# Changing a nanobody against a bacterial DUF5615 protein

The target is a bacterial DUF5615 domain-containing protein. Its binding site combines a leucine-rich helix face with a strand that can pair with the binder's backbone. The binder is a 125-residue nanobody.

Target sequence: MKLLLDENLSDRIVSRIIDLYPDSKHVKTLGLINTDDTVIWNYAKTHGFIIVSKDSDFHQRSLLYGHPPKFIYLRVGNCPTSLIIQTLRDNRDTITQFEGRHTESLLILTSGKAAAQG

Starting nanobody: QVQLVETGGGLVQPGGSLRLSCTASGFTSNDIASNWVRQAPGKGLEWLSGIDANGGQTYYADSVKGRFTISRDNAKNTLYLQMNSLQPDDTAVYFCAKSREVRSGNVIILGSAIWGQGTQVTVSS

Backbone model:
Amino acid sequence: MKLLLDENLSDRIVSRIIDLYPDSKHVKTLGLINTDDTVIWNYAKTHGFIIVSKDSDFHQRSLLYGHPPKFIYLRVGNCPTSLIIQTLRDNRDTITQFEGRHTESLLILTSGKAAAQG
Amino acid sequence: QVQLVETGGGLVQPGGSLRLSCTASGFTSNDIASNWVRQAPGKGLEWLSGIDANGGQTYYADSVKGRFTISRDNAKNTLYLQMNSLQPDDTAVYFCAKSREVRSGNVIILGSAIWGQGTQVTVSS
Repeated sequence: MKLLLDENLSDRIVSRIIDLYPDSKHVKTLGLINTDDTVIWNYAKTHGFIIVSKDSDFHQRSLLYGHPPKFIYLRVGNCPTSLIIQTLRDNRDTITQFEGRHTESLLILTSGKAAAQG
Repeated sequence: QVQLVETGGGLVQPGGSLRLSCTASGFTSNDIASNWVRQAPGKGLEWLSGIDANGGQTYYADSVKGRFTISRDNAKNTLYLQMNSLQPDDTAVYFCAKSREVRSGNVIILGSAIWGQGTQVTVSS
């Protein structure tokens, strides 16, 4: 499975997860920085990416339109990139199962500290 | 068979209020996340608000924050949207949408949504 990381995430994440998520990319590598979210959504759909982002616009699109593409919503607040890397690595098996389930469109990842807002 | 029915739409003057209801039947599980969505004439779908299945945590689009309130009554299997300070650009068909939600620790997974038929809200003098 391959992840497409949005511009609100560090492009350095890809090298730290590529062993678990081969062929993953950041939008910067694809020349899609400052690009309309509709273009990024359609790119992921066409090329078989799962989008990873903190952006509520992709969250809303997933709720409205389902998959493809599937979306991983990072609801972690302001946190260091290392926590995002750890979260993606720690949840690899869950994300693999999510990719394989045709009835599942949206996976939300929280951190204990950031998620405690509810 | 799952069915969602929205009610409570109508004609209201600017600054007015309406409460929409969405009654659900046919769900086999209590783990259902719920959302309100609208479509203004000639426009695409706009997500407005959501409420998660069990914790009751609510979410709002910036365009409606402070004016709209989502709530639910699980005993009546009914979702509500209280809409205050309505303006002409709130004119739309309003839909409820519901998805199966699974929670495990810090992971929440949502399935594809089931939609109601919608209810018309018209804000005009």

All structures and binding outcomes here come from a model's predictions of each variant's interface, and none is measured. Residues are numbered sequentially along each chain, without an antibody numbering scheme.

At the start, binder framework residues V37, L45, W47 and W115 surround L64 on the target helix. In the binder's CDR3 loop, N106, I108, L110 and S112 form backbone hydrogen bonds along the target from T103 to T110. Each mutant is built on and compared with the best design so far, called the template.

## Q57S

Q57S is predicted to bind about as well as the template. Neither glutamine nor serine at this CDR2 position keeps a contact with the target. Binder I109 loses its packing against target F98, at no apparent cost. The change is not kept.

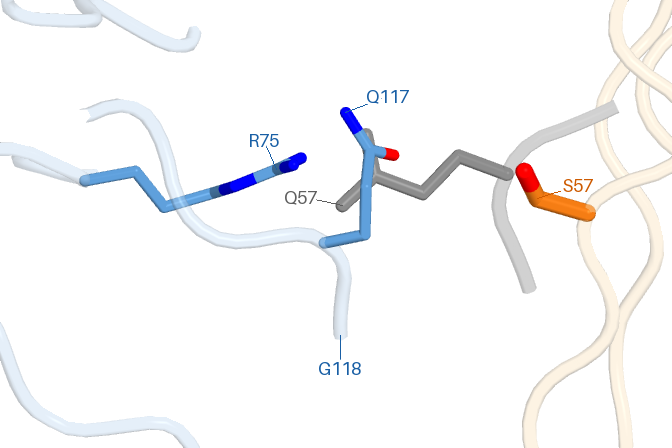
Q57S with target R75, Q117 and G118, showing the old side chain in gray, the new one in orange and target residues in blue. The close-ups each come from a single predicted structure, whose polar contacts are dashed; some don't hold up in repeat predictions, and the text doesn't count them.

## I109K

Carrying I109K, the nanobody is expected to bind more weakly than the template. In CDR3, I109 rests against target F98, E104 and L107. Lysine keeps the latter two contacts, while binder V107 loses target L107. Since Q57S sheds the F98 contact harmlessly, the likelier problem is a charge disturbing a largely hydrophobic patch. Isoleucine stays.

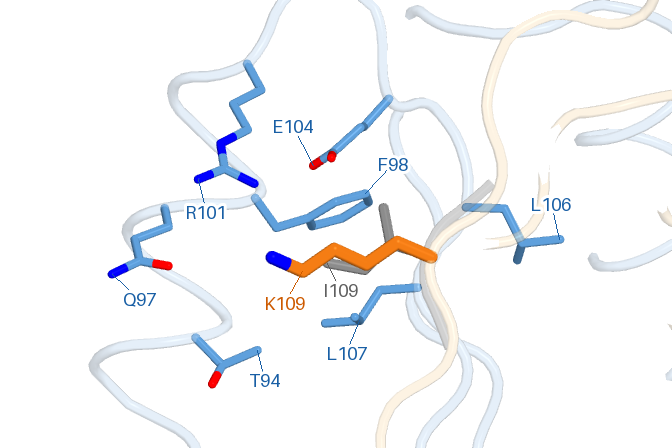
I109K among target residues including F98, E104 and L107.

## S99H

Relative to the template, S99H makes the nanobody a better predicted binder. Serine at this CDR3 position has no lasting contact with the target, whereas histidine lies against target L63. The larger ring plausibly fills space beside the helix, extending the framework's packing around target L64. This mutant becomes the template.

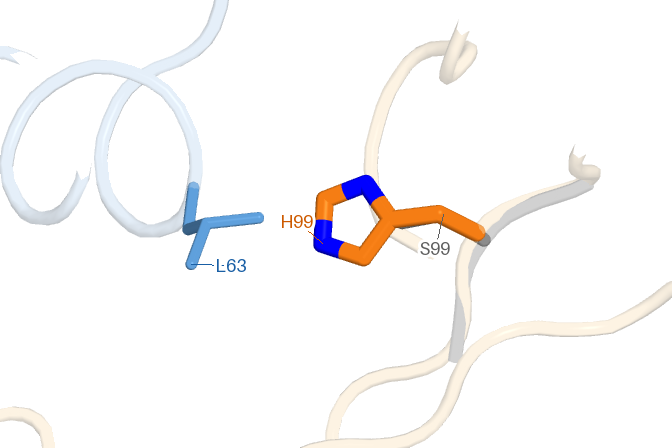
S99H beside target L63.

## N35D

With N35D, the modelled interaction suffers. Asparagine and aspartate at this CDR1 position both only graze target L63, so the contacts do not explain the result. The two have similar shapes, which suggests that a negative charge is costly here. Asparagine stays.

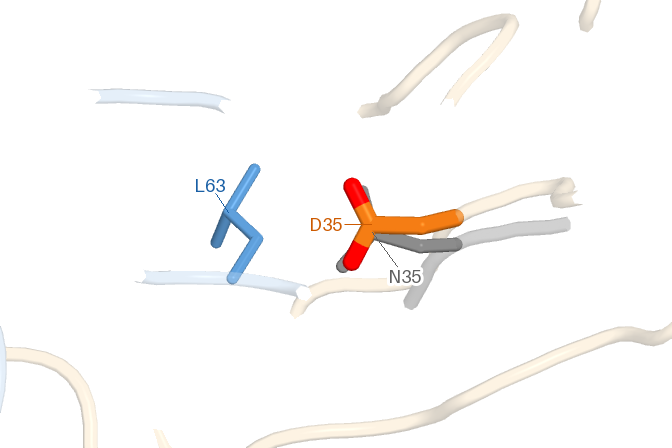
N35D beside target L63.

## A113V

If A113V is built into CDR3, the target is predicted to find the nanobody a looser partner. Either side chain merely brushes target L63. Elsewhere, binder N35 gains packing with target L63 and binder V107 with target L109, but backbone hydrogen bonds disappear between binder L110 and target S105, and between binder S112 and target T103. Branched valine may push the loop out of its strand pairing. The change is dropped.

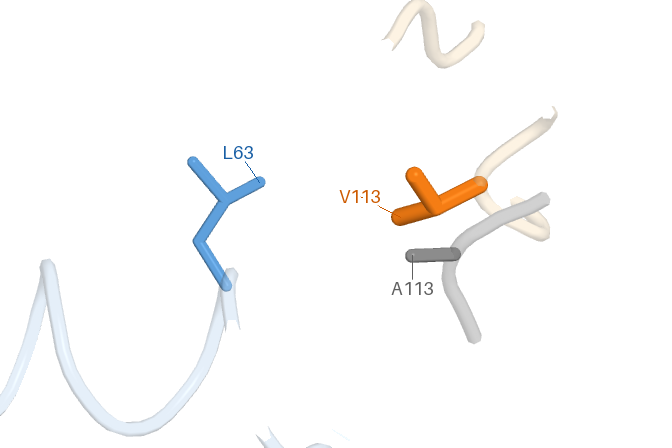
A113V beside target L63.

## H99Q and L110E

The affinity of the H99Q and L110E mutant is estimated to be lower than the template's. Glutamine hardly reaches target L63, where histidine sits closely. Glutamate keeps leucine's backbone bonds to target S105 and L106 and its packing against L106, but brings a charge to that hydrophobic side chain.

New packing of binder N35 with target L63 and binder V107 with target L109 does not compensate. This mutant cannot divide the blame between its changes, and neither is kept.

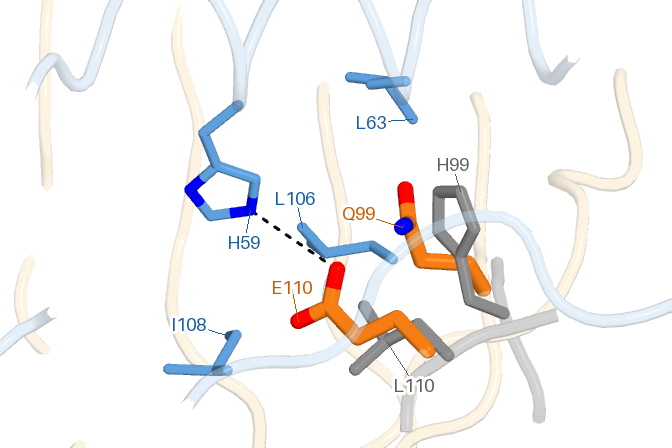
H99Q and L110E with target H59, L63, L106 and I108.

## N35V

The prediction for N35V places it far below the template. Asparagine's faint contact with target L63 disappears, which seems too little to explain so large a drop. With aspartate also faring worse, the neutral, polar amide may be supporting the nanobody's own structure beneath the interface. The template keeps N35.

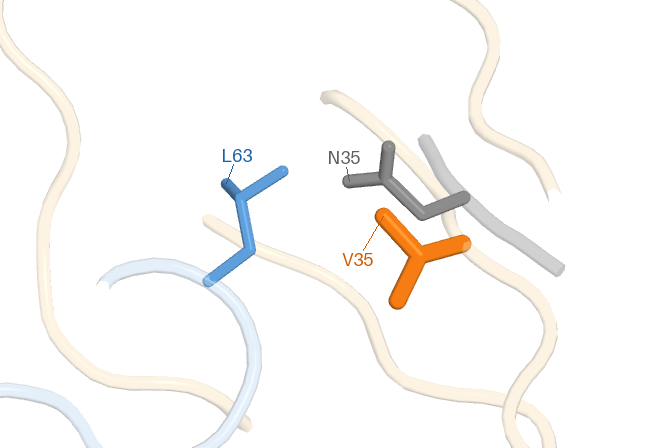
N35V beside target L63.

## D52T and S112T

Carrying D52T and S112T, the nanobody is expected to be a stronger binder than the template. Position 52, in CDR2, has no persistent target contact before or after, and position 112, in CDR3, keeps its backbone bond to target T103. The contacts therefore leave the gain unexplained.

Threonine's preference for extended backbones could steady the pairing at 112, or removing the charge at 52 could help. Neither change is tested alone, and both enter the template.

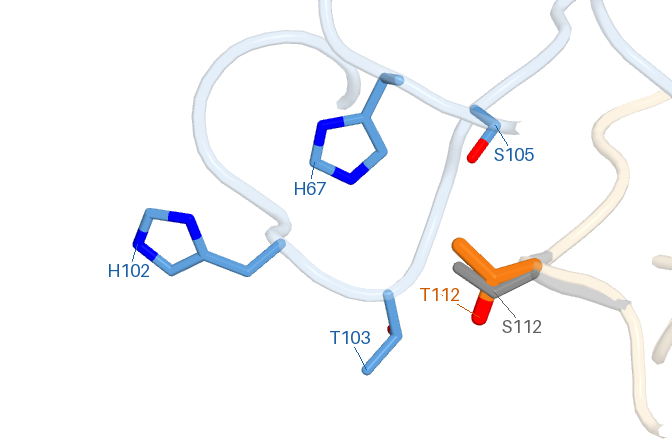
S112T with target H67, H102, T103 and S105.

## Q57N

Relative to the template, Q57N gives an equivalent predicted binder. Glutamine now lightly touches target R75, and asparagine, one methylene shorter, loses that contact. It apparently contributes little. The template retains Q57.

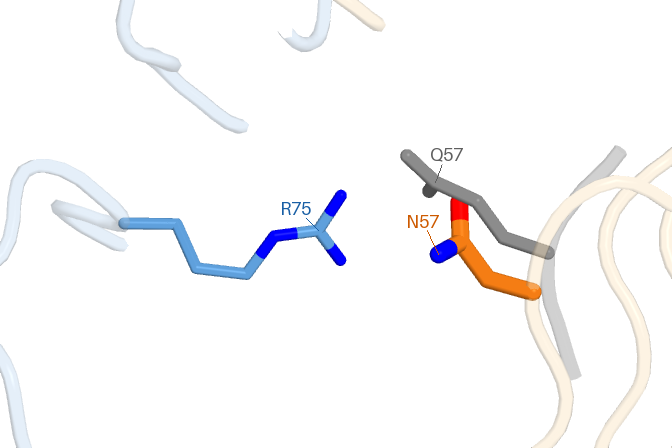
Q57N near target R75.

## L110E

With L110E alone, the computed interaction weakens. As before, the backbone bonds to target S105 and L106 persist, along with the packing against L106. The losses lie elsewhere: binder W47, V107 and I109 come away from target L64, L107 and F98, respectively. Binder N35 gains packing with target L63, and binder T112 a hydrogen bond to target S105.

This mutant isolates glutamate as unfavorable, probably because a carboxylate is costly to strip of water beside hydrophobic residues. Leucine stays.

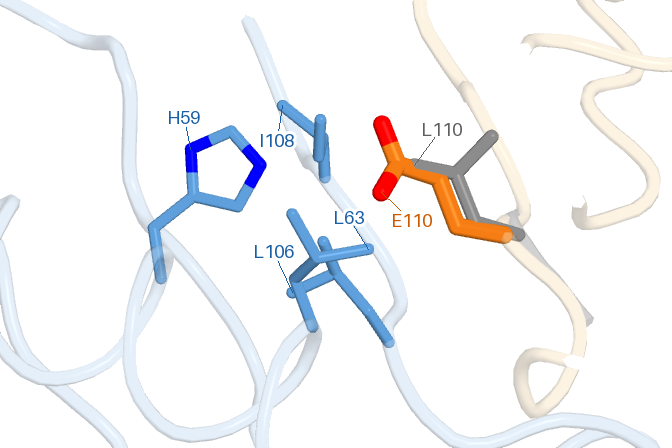
L110E with target H59, L63, L106 and I108.

## Q57W and H99V

With Q57W and H99V built in, the nanobody is modelled as a looser partner for the target. Tryptophan trades a glancing contact with target R75 for packing against target Q117, while valine only skims target L63. The surrounding contacts shift just as they do with L110E alone, including the loss between binder W47 and target L64.

Giving up histidine's packing is a plausible cause, consistent with S99H, but tryptophan's share is unknown. Neither change is carried forward.

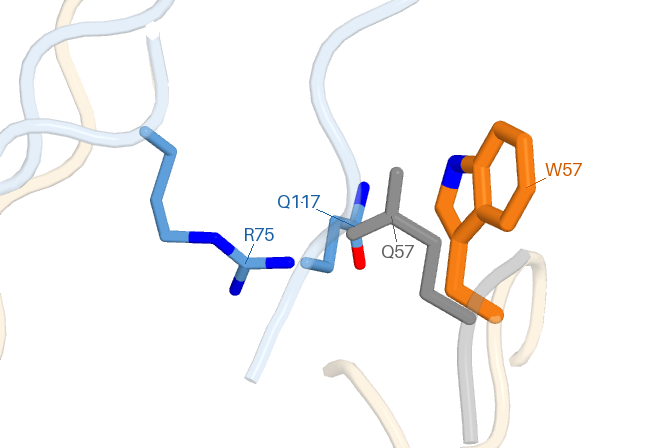
Q57W with target R75 and Q117.

## I32Y

The I32Y mutant's affinity is estimated to be higher than the template's. Neither residue at this CDR1 position holds a target contact, and the only shift is that binder I109 loses target F98, so the contacts offer no explanation. Tyrosine might act indirectly by shaping the binder's loops. This mutant becomes the template.

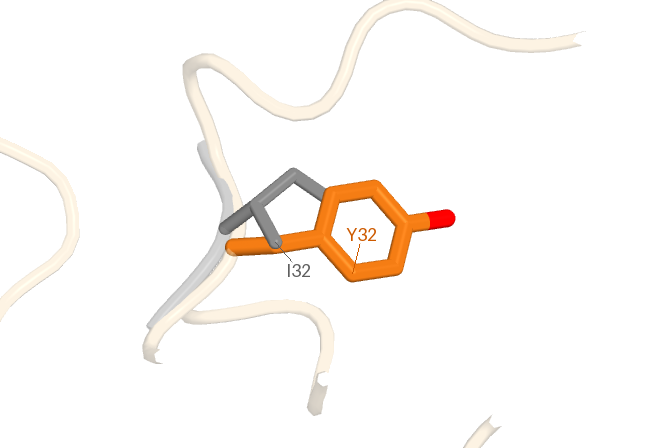
I32Y, with no target residue close enough to be drawn.

## T52S

The prediction puts T52S level with the template. Threonine now brushes A116 and G118 in the target's C-terminal tail, and serine, lacking the methyl group, loses these contacts. They seem to matter little. Threonine stays.

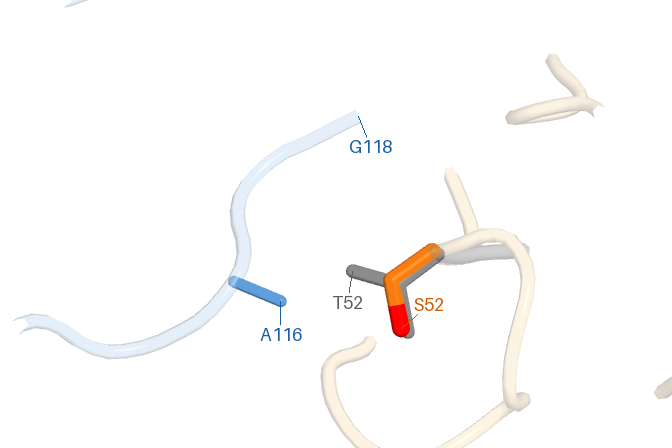
T52S near target A116 and G118.

## A113G

Carrying A113G, the nanobody is expected to bind much as the template does. Neither alanine nor glycine has a stable target contact here, although binder H99 gains a hydrogen bond to the backbone of target L63. Read alongside A113V, this suggests that the position tolerates losing bulk better than gaining it. Alanine stays.

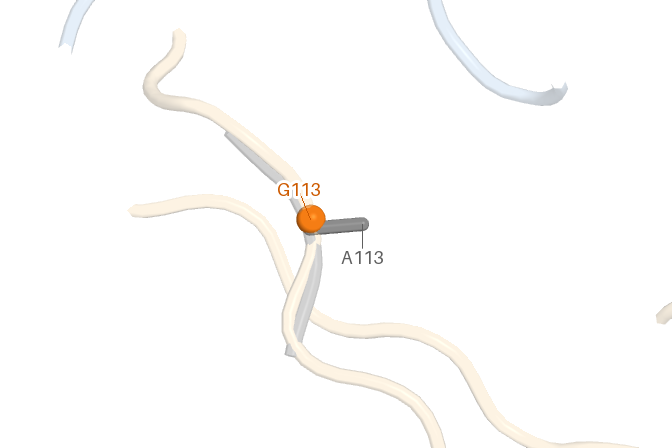
A113G, with no target residue near enough to show.

## T52M

Relative to the template, T52M leaves predicted binding about the same. Methionine exchanges light contacts with target A116 and G118 for an equally light one with target I108. Serine, threonine and methionine thus perform alike, as might be expected at the rim of an interface. The change is not kept.

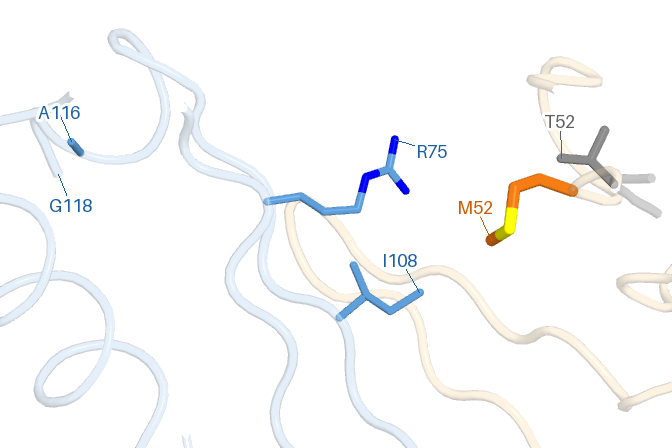
T52M with target R75, I108, A116 and G118.

## I32Y, D52T, S99H and S112T together

The best design overall carries these four changes. It is predicted to bind far better than the start, and its interface is modelled with confidence.

Final nanobody: QVQLVETGGGLVQPGGSLRLSCTASGFTSNDYASNWVRQAPGKGLEWLSGITANGGQTYYADSVKGRFTISRDNAKNTLYLQMNSLQPDDTAVYFCAKHREVRSGNVIILGTAIWGQGTQVTVSS

The helix packing and strand pairing remain. The target's tail also lies against the nanobody: binder A33 meets target G118, binder Q57 meets target A115, and binder Y59, initially paired with target R75, hydrogen-bonds to the backbone of target A116 and Q117.

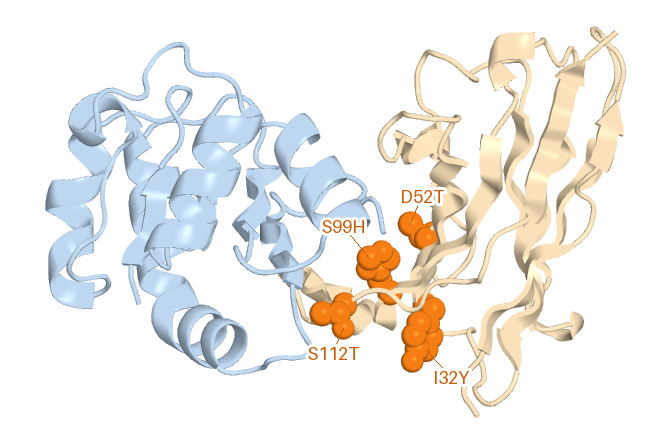
The whole final complex, with the target in pale blue, the binder in pale orange and side chains that differ from the start as orange spheres.

## What this target wants from a binder

The predictions favor a binder that covers the target's helix leucines while pairing with its strand. Hydrophobic binder residues V37, L45, W47 and W115 enclose target L64, although no mutant tests them. At binder position 99, histidine reaches target L63 and is preferred to serine. Binder N106, I108, L110 and T112 supply the backbone pairing, and positions 109 and 110 favor their hydrophobic side chains over lysine and glutamate, respectively.

Around this core, the predictions favor asparagine at binder position 35, tyrosine at 32, a small residue at 113, and threonines at 52 and 112 as a pair. Position 52 also accepts serine or methionine, and 57 accepts serine or asparagine. The changes to avoid are the charged I109K and L110E, the bulkier A113V, and replacement of N35 with aspartate or, above all, valine.